# Side-chain swaps in an antibody Fv against a DUF1127 protein

The surface this Fv covers on the DUF1127 domain-containing protein from Rhodobacterales is mostly helical, mixing aromatic and aliphatic side chains with several arginines.

Target sequence: MTLSNILHVPFAENRFDAFRQEMRARYGAWKVYRQTRDELGALSDRELNDLGLHRSGIRAVALEAAYGN

Starting Fv: VH: EVQLVESGGGLVQPGGSLRLSCAASGFTFSDYEMNWVRQAPGKGLEWVGEIGNKAHRYTTHYAESVKGRFTISRDDSKNSLYLQMNSLKTEDTAVYYCARQPPEPFPPGVTLDNAMPWGQGTTVTVSS VL: DIVMTQTPLSLSVTPGQPASISCKSSQSIKNYPSGTFLNWVLQKPGQSPQRLIYEISKRDSGVPDRFSGSGSGTDFTLKISRVEAEDVGVYYCMQNIEGWTFGQGTKLEIK

Folding the sequences together gives this model.
């Protein structure tokens, strides 16, 4: 890393960038949770059973999809 | 101050119907999923069912013991939760509570109240 | 369905002595960054239920630090380090990820 690169990325700006990246990752996970839950919730009980799911398990499936890894 | 107040309990004969209400105040009712829980005399707590918020299209889930007989609904404009009970049986005799589901995952930077308030309960007696 | 099994179902405790309540779930209660869905609820005589502990070990506001929760997977424990008269009531473990399922309850009495 050259001196100009160090001066180009001040310490305070680097911490803001790390914070923004973390917020984007959290927002992405939340979107997966909401989308998964909404999509499965829109299925009928029969359609859920065809997928091997029960409506009472939708929350758990959405949490696993968003945050399980 | 967060409050949940149940009403509509009473005496009803087997095969009858009854509608319970739960009035909510002190929080943004439409942001939360809600539950009904019952307690038969001298017995433990038994979950009756839940209803999702608008974001989840008000999807309902029921305990097997009441499925097909009970219907949960809500009116966000009135901050109210309802339990319609049909084809009542003597084993449905209980105190019925409404309770707030702790917050589901929400967007980063949003903090929702994590409390799990319960109402005071309303008594349903199913007896001939 | 997730079945919650409590032991013992009844405790009689001398004031100032510890108490311990065990809860076993039929399925693992997974831990997520958004939370863990294992709770302890107390119903004092003549009152509505109230949550004491959420996410296995976190105390609700106003809950004394003599209450502690622990466990993982399928095995969970509520401990009261020094039982007081105000602690009498029925304690329930519950999960709230797939509906709400309660243990049978543990009645705590003062000896």
């Amino acid at each position: 890393m050259t001196l100009s690169n160090i001066l180009h990325v001040p310490f305070a700006e680097n911490r803001f960038d790390a914070f923004r990246q973390e917020m984007r990752a959290r927002y992405g996970a939340w979107k997966v949770y909401r989308q998964t839950r909404d999509e499965l919730g829109a299925l009928s009980d029969r359609e859920l059973n065809d997928l091997g799911l029960h409506r009472s398990g939708i929350r758990a499936v959405a949490l696993e999809a968003a945050y399980g890894n | 101050e967060v409050q949940l107040v149940e009403s509509g309990g009473g005496l009803v004969q087997p095969g009858g119907s009854l509608r319970l209400s739960c009035a909510a105040s002190g929080f943004t009712f439409s942001d939360y999923e809600m539950n009904w829980v019952r307690q038969a005399p001298g017995k433990g707590l038994e979950w009756v069912g839940e209803i999702g918020n608008k974001a989840h299209r008000y999807t309902t889930h029921y305990a097997e013991s009441v499925k097909g007989r009970f219907t949960i609904s809500r009116d966000d404009s009135k901050n109210s939760l309802y339990l319609q009970m049909n084809s009542l049986k003597t084993e449905d005799t209980a105190v019925y509570y409404c309770a707030r589901q702790p917050p589901e995952p929400f967007p980063p930077g949003v903090t929702l109240d994590n409390a799990m308030p319960w109402g005071q309960g309303t008594t349903v007696t199913v007896s001939s | 369905d997730i079945v919650m099994t409590q032991t013992p179902l009844s405790l009689s405790v001398t004031p100032g002595q510890p108490a311990s309540i065990s809860c076993k779930s039929s399925q693992s209660i997974k831990n997520y960054p958004s939370g863990t869905f294992l709770n302890w609820v107390l119903q004092k005589p003549g009152q509505s239920p109230q949550r004491l502990i959420y996410e296995i070990s976190k105390r609700d506001s106003g809950v004394p630090d003599r209450f502690s929760g622990s466990g993982s997977g399928t095995d969970f424990t509520l401990k009261i380090s020094r039982v007081e008269a105000e602690d009498v009531g029925v304690y329930y473990c519950m999960q709230n990820i797939e509906g709400w399922t309660f243990g049978q309850g543990t009645k705590l009495e003062i000896k």

Numbering is sequential along each chain, not an antibody scheme. Every structure and binding effect here is a computational prediction, not a measurement. Each round builds on the baseline, the best design so far, and its swaps are kept only where stated.

## Round 1: light-chain N96Y

Relative to the baseline, N96Y weakens the predicted interaction. Light-chain N96 only grazes target R59, and the variant has no reliable docked structure. Perhaps the ring lacks room.

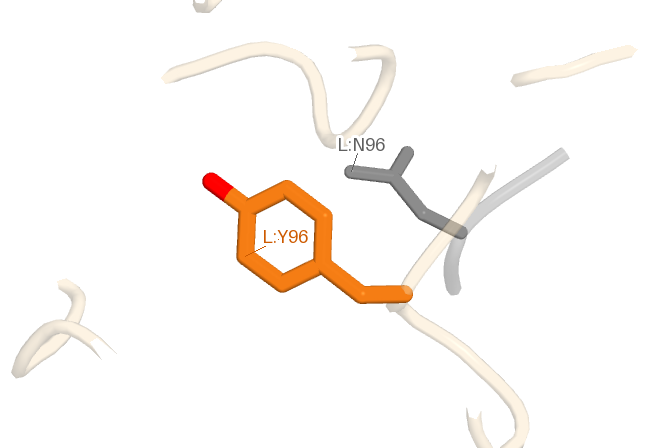
Light-chain N96Y, with the old side chain gray, the new one orange and no target residue (blue elsewhere) close enough to draw. Throughout, dashed lines are the polar contacts of just the one model drawn; a bond that most other predictions lack is treated as absent in the text.

## Round 2: light-chain E98M

E98M is expected to leave the complex about as stable. Methionine keeps glutamate's packing on target S56 and G57 but loses A60, suggesting that the charge is dispensable.

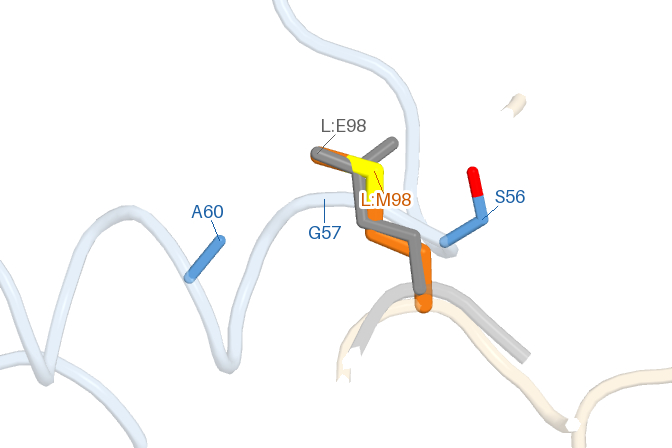
Light-chain E98M beside target S56, G57 and A60.

## Round 3: heavy-chain P107L, light-chain I97Y

This pair makes for a worse predicted binder. In the baseline, heavy-chain P107 rests on target W30, while light-chain I97 touches target A60 and L63 and hydrogen-bonds to R59 through its backbone. The variant cannot be placed confidently, so the cause stays open.

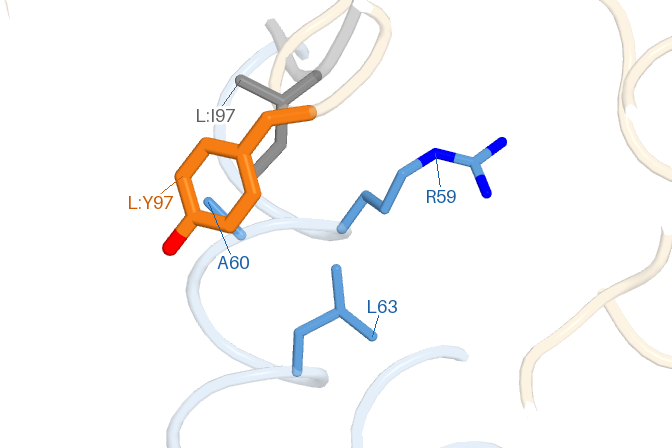
Light-chain I97Y beside target R59, A60 and L63.

## Round 4: heavy-chain E33P, light-chain S34N and G99I

With these swaps in place, predicted binding is weaker. Proline cannot reproduce heavy-chain E33's salt bridges to target R37 and R59, whereas both light-chain positions start with marginal contact. The lost charge is a plausible cause, but no dependable structure supports it.

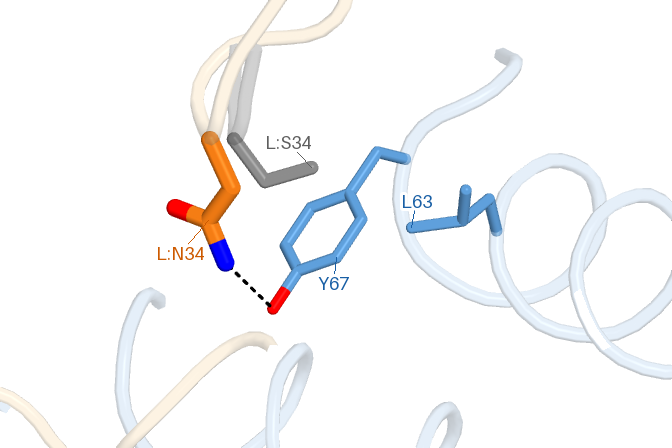
Light-chain S34N beside target L63 and Y67.

## Round 5: heavy-chain H56Y and F106A, light-chain I97L

Modelled with the target, this variant appears stronger, and it becomes the baseline. Heavy-chain Y56 keeps histidine's contact with target R37, adding packing on I58 and a hydrogen bond to Y33. Heavy-chain position 106 still only brushes target W30. Light-chain L97 keeps the backbone bond and trades packing on target L63 for R59.

Tyrosine's longer reach may explain the gain, though no swap is isolated. Elsewhere, heavy-chain E33 loses its bridge to target R37.

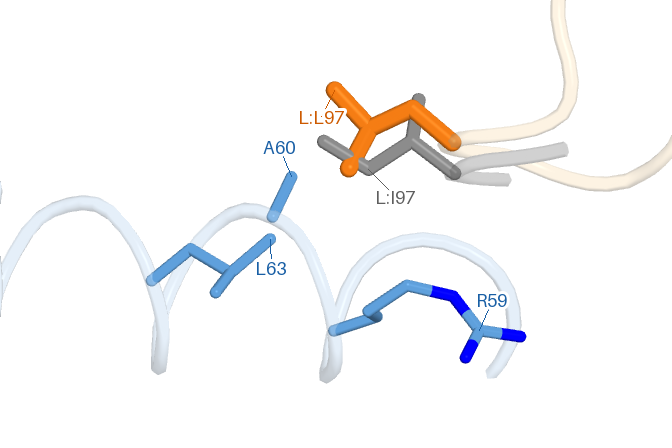
Light-chain I97L beside target R59, A60 and L63.

## Round 6: light-chain F37S

F37S strengthens the computed interaction and joins the baseline. Phenylalanine lies against target L63, while serine makes no lasting contact. Instead, light-chain T36 meets L63, and light-chain K30 gains packing against target E64. Removing the ring may let the loop settle closer.

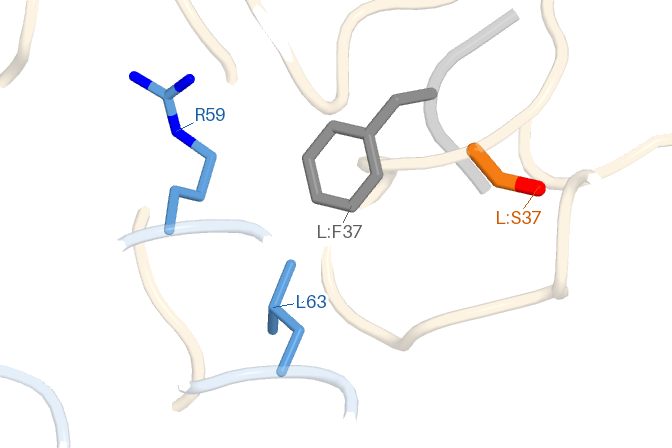
Light-chain F37S beside target R59 and L63.

## Round 7: heavy-chain A55D and R57F

These swaps are expected to weaken the complex. Heavy-chain D55 gains a salt bridge to target R37, but F57 loses arginine's hydrogen bond to the target G41 backbone and its contact with A42. An added charge pair does not guarantee a net gain.

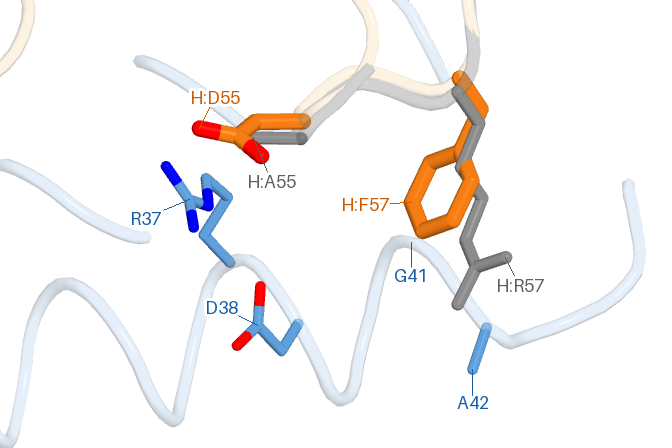
Heavy-chain A55D and R57F beside target R37, D38, G41 and A42.

## Round 8: heavy-chain E33D and P107V, light-chain L97K

This trio makes for a far worse predicted binder, with no trustworthy pose. It shortens the acid that pairs with target R59, replaces the proline against Y27 and W30, and introduces a positive charge near R59. Any of these could contribute.

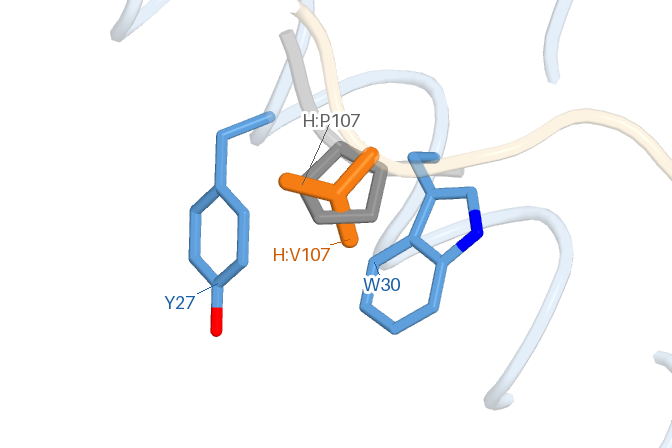
Heavy-chain P107V beside target Y27 and W30.

## Round 9: heavy-chain A106F, light-chain L97W

With both in place, modelled binding is weaker than the baseline's. Heavy-chain position 106 hardly reaches target W30 either way. Light-chain W97 still touches target A60 but loses the backbone bond to R59, perhaps because its bulk displaces the loop.

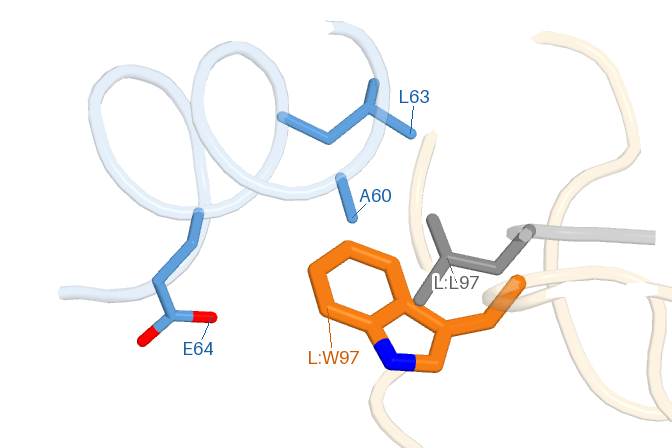
Light-chain L97W beside target A60, L63 and E64.

## Round 10: heavy-chain P107R, light-chain N96S

The modelled variant looks like a weaker binder. Heavy-chain R107 keeps proline's contact with target W30 but loses Y27, while light-chain position 96 stays at the fringe of target R59. This round cannot separate their effects.

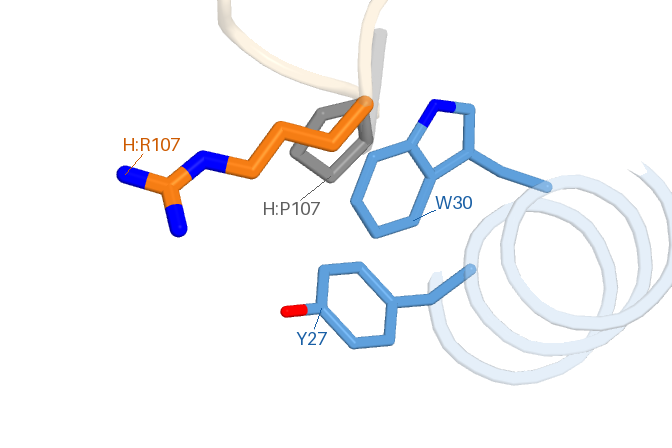
Heavy-chain P107R beside target Y27 and W30.

## Round 11: heavy-chain R57S and P105I

Relative to the baseline, these make the predicted interaction far weaker. Heavy-chain P105 normally nestles against target Y33, L63 and Y67, with a backbone hydrogen bond to W30. Isoleucine may disturb that shape, and serine is probably too short to reach target G41, but no reliable pose emerges to check.

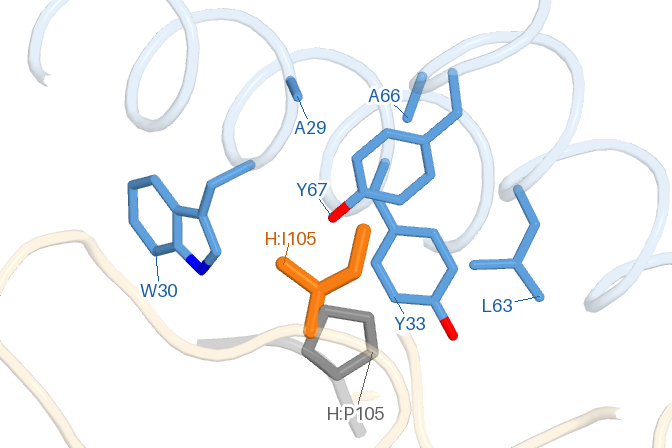
Heavy-chain P105I among target residues including W30, Y33, L63 and Y67.

## Round 12: heavy-chain R57H and P108W

This pair is expected to leave binding about unchanged. Histidine loses the hydrogen bond to target G41. Tryptophan keeps proline's contact with target Y27, adds M23 and exchanges packing on R26 for a backbone hydrogen bond. The effects may cancel, or both may be small.

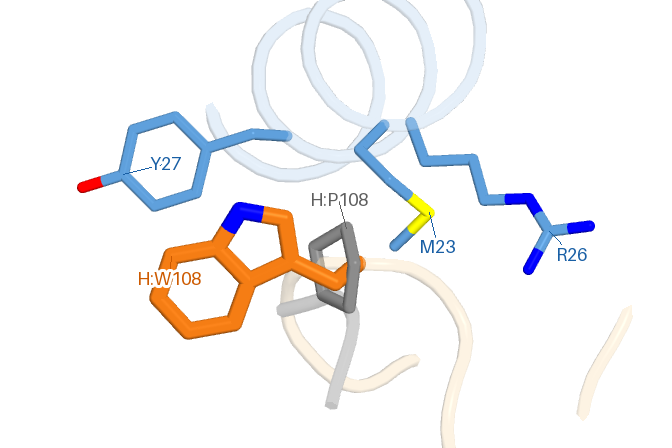
Heavy-chain P108W beside target M23, R26 and Y27.

## Round 13: light-chain L97I and E98T

These make for a better predicted binder, and both enter the baseline. The restored isoleucine keeps the backbone bond to target R59, while both positions ease away from A60. Heavy-chain E33 gains packing on target R59, and heavy-chain R57 and T59 gain it on target R55 and S56, respectively. Heavy-chain E50 loses its bridge to R59. This mixed picture does not clearly explain the gain.

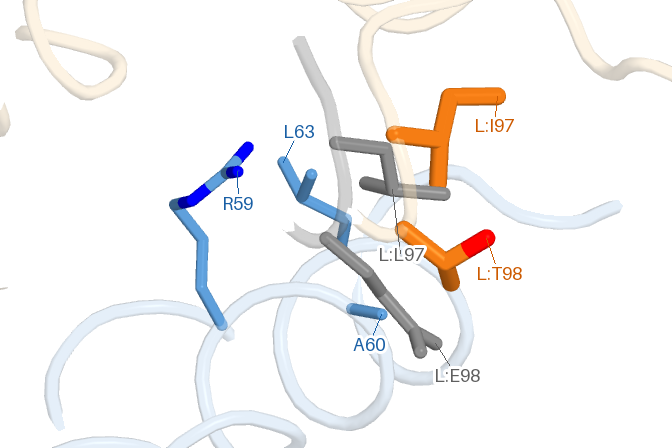
Light-chain L97I and E98T beside target R59, A60 and L63.

## Round 14: light-chain N96S

With N96S alone, predicted binding is weaker. Both side chains merely skim target R59, which regains its bridge to heavy-chain E50 but loses packing from heavy-chain E33. Since tyrosine also fares worse here, asparagine may support the loop's shape.

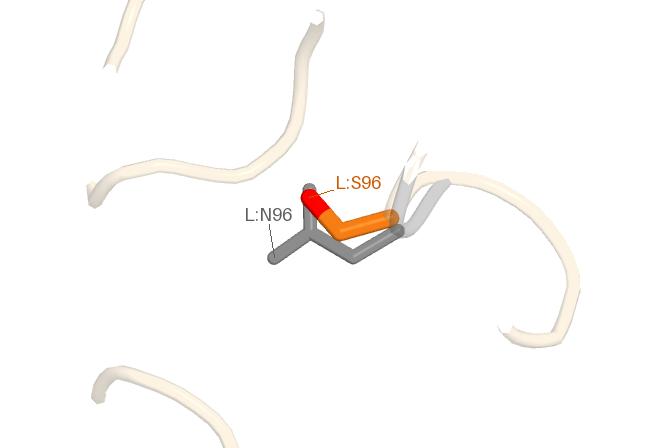
Light-chain N96S, with no target residue near enough to draw.

## Round 15: heavy-chain E50Y, R57F and T59W

In the modelled complex, this variant appears far weaker. Heavy-chain Y50 remains peripheral, and F57 loses the hydrogen bond to target G41. Heavy-chain W59 covers target G41, R55 and I58, while heavy-chain Y56 loses its contact with I58. Three new rings may crowd this loop.

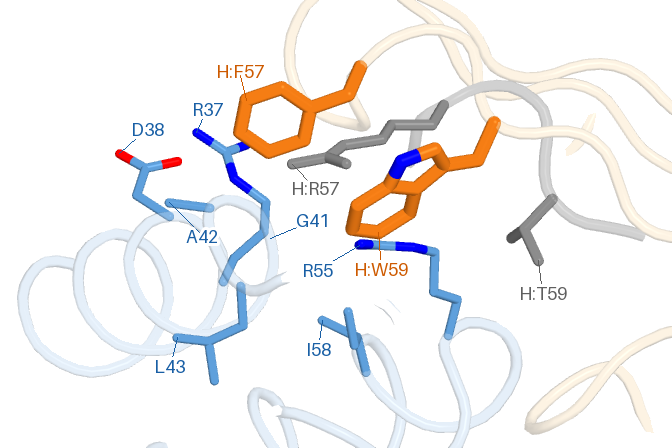
Heavy-chain R57F and T59W beside target residues including G41, R55 and I58.

## Round 16: heavy-chain R57T, light-chain Y32D

Together these make the computed interaction far weaker. Light-chain Y32 lies across target L63, E64 and Y67 and hydrogen-bonds to E64. Aspartate gives up nearly all of this and may repel E64. Threonine also loses the bond to target G41, so the blame may be shared.

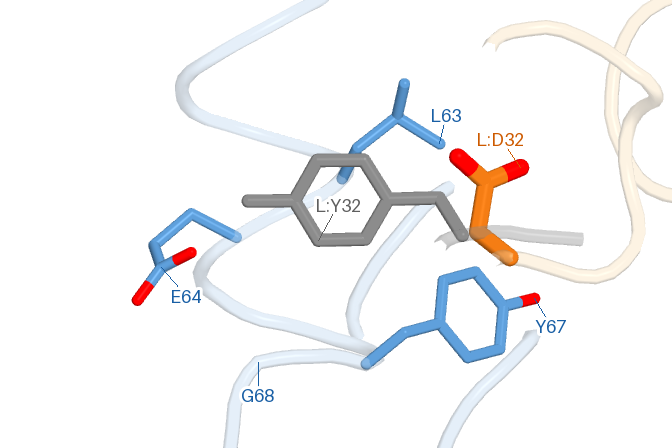
Light-chain Y32D beside target L63, E64, Y67 and G68.

## Round 17: light-chain K30N

K30N is expected to leave the complex about as strong. Asparagine loses lysine's salt bridge to target E64 and its hydrogen bond to the G68 backbone. Possibly water competes well for these groups, so the contacts add little.

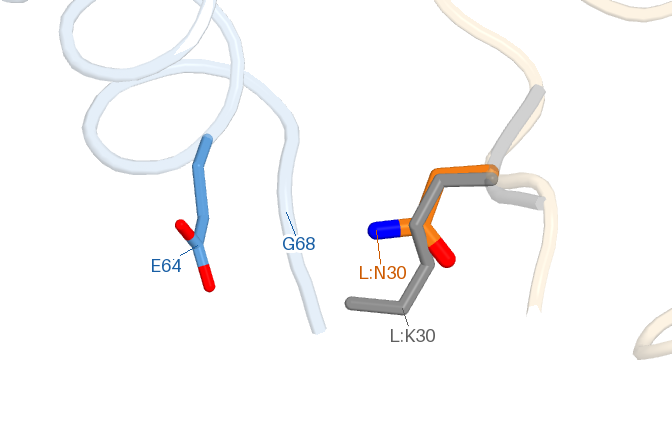
Light-chain K30N beside target E64 and G68.

## Final design: heavy-chain H56Y and F106A, light-chain F37S and E98T

The round 13 design ranks best overall and is predicted to bind far better than the start.

Final Fv: VH: EVQLVESGGGLVQPGGSLRLSCAASGFTFSDYEMNWVRQAPGKGLEWVGEIGNKAYRYTTHYAESVKGRFTISRDDSKNSLYLQMNSLKTEDTAVYYCARQPPEPAPPGVTLDNAMPWGQGTTVTVSS VL: DIVMTQTPLSLSVTPGQPASISCKSSQSIKNYPSGTSLNWVLQKPGQSPQRLIYEISKRDSGVPDRFSGSGSGTDFTLKISRVEAEDVGVYYCMQNITGWTFGQGTKLEIK

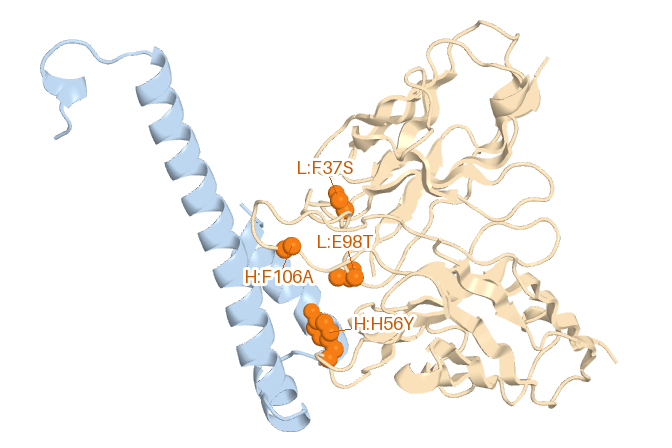
The final complex, with the target pale blue, the binder pale orange and side chains that differ from the start as orange spheres.

## What this target wants

The predictions favor prolines at heavy-chain 105 and 107 against the target's aromatic residues, and tyrosines that both pack and hydrogen-bond at heavy-chain 56 and light-chain 32. Acidic heavy-chain E33 and E104 pair with target R59 and R37, respectively, while heavy-chain R57 reaches the target G41 backbone. Most of these preferences are inferred from contacts and combined swaps.

On the light chain, the models prefer serine over phenylalanine at 37, asparagine at 96, and isoleucine or leucine at 97 with its backbone bond intact. Light-chain 30 and 98 look more tolerant. The predictions argue against aromatics at light-chain 96 or 97, an acid at light-chain 32, and loading heavy-chain 50, 57 and 59 with rings together.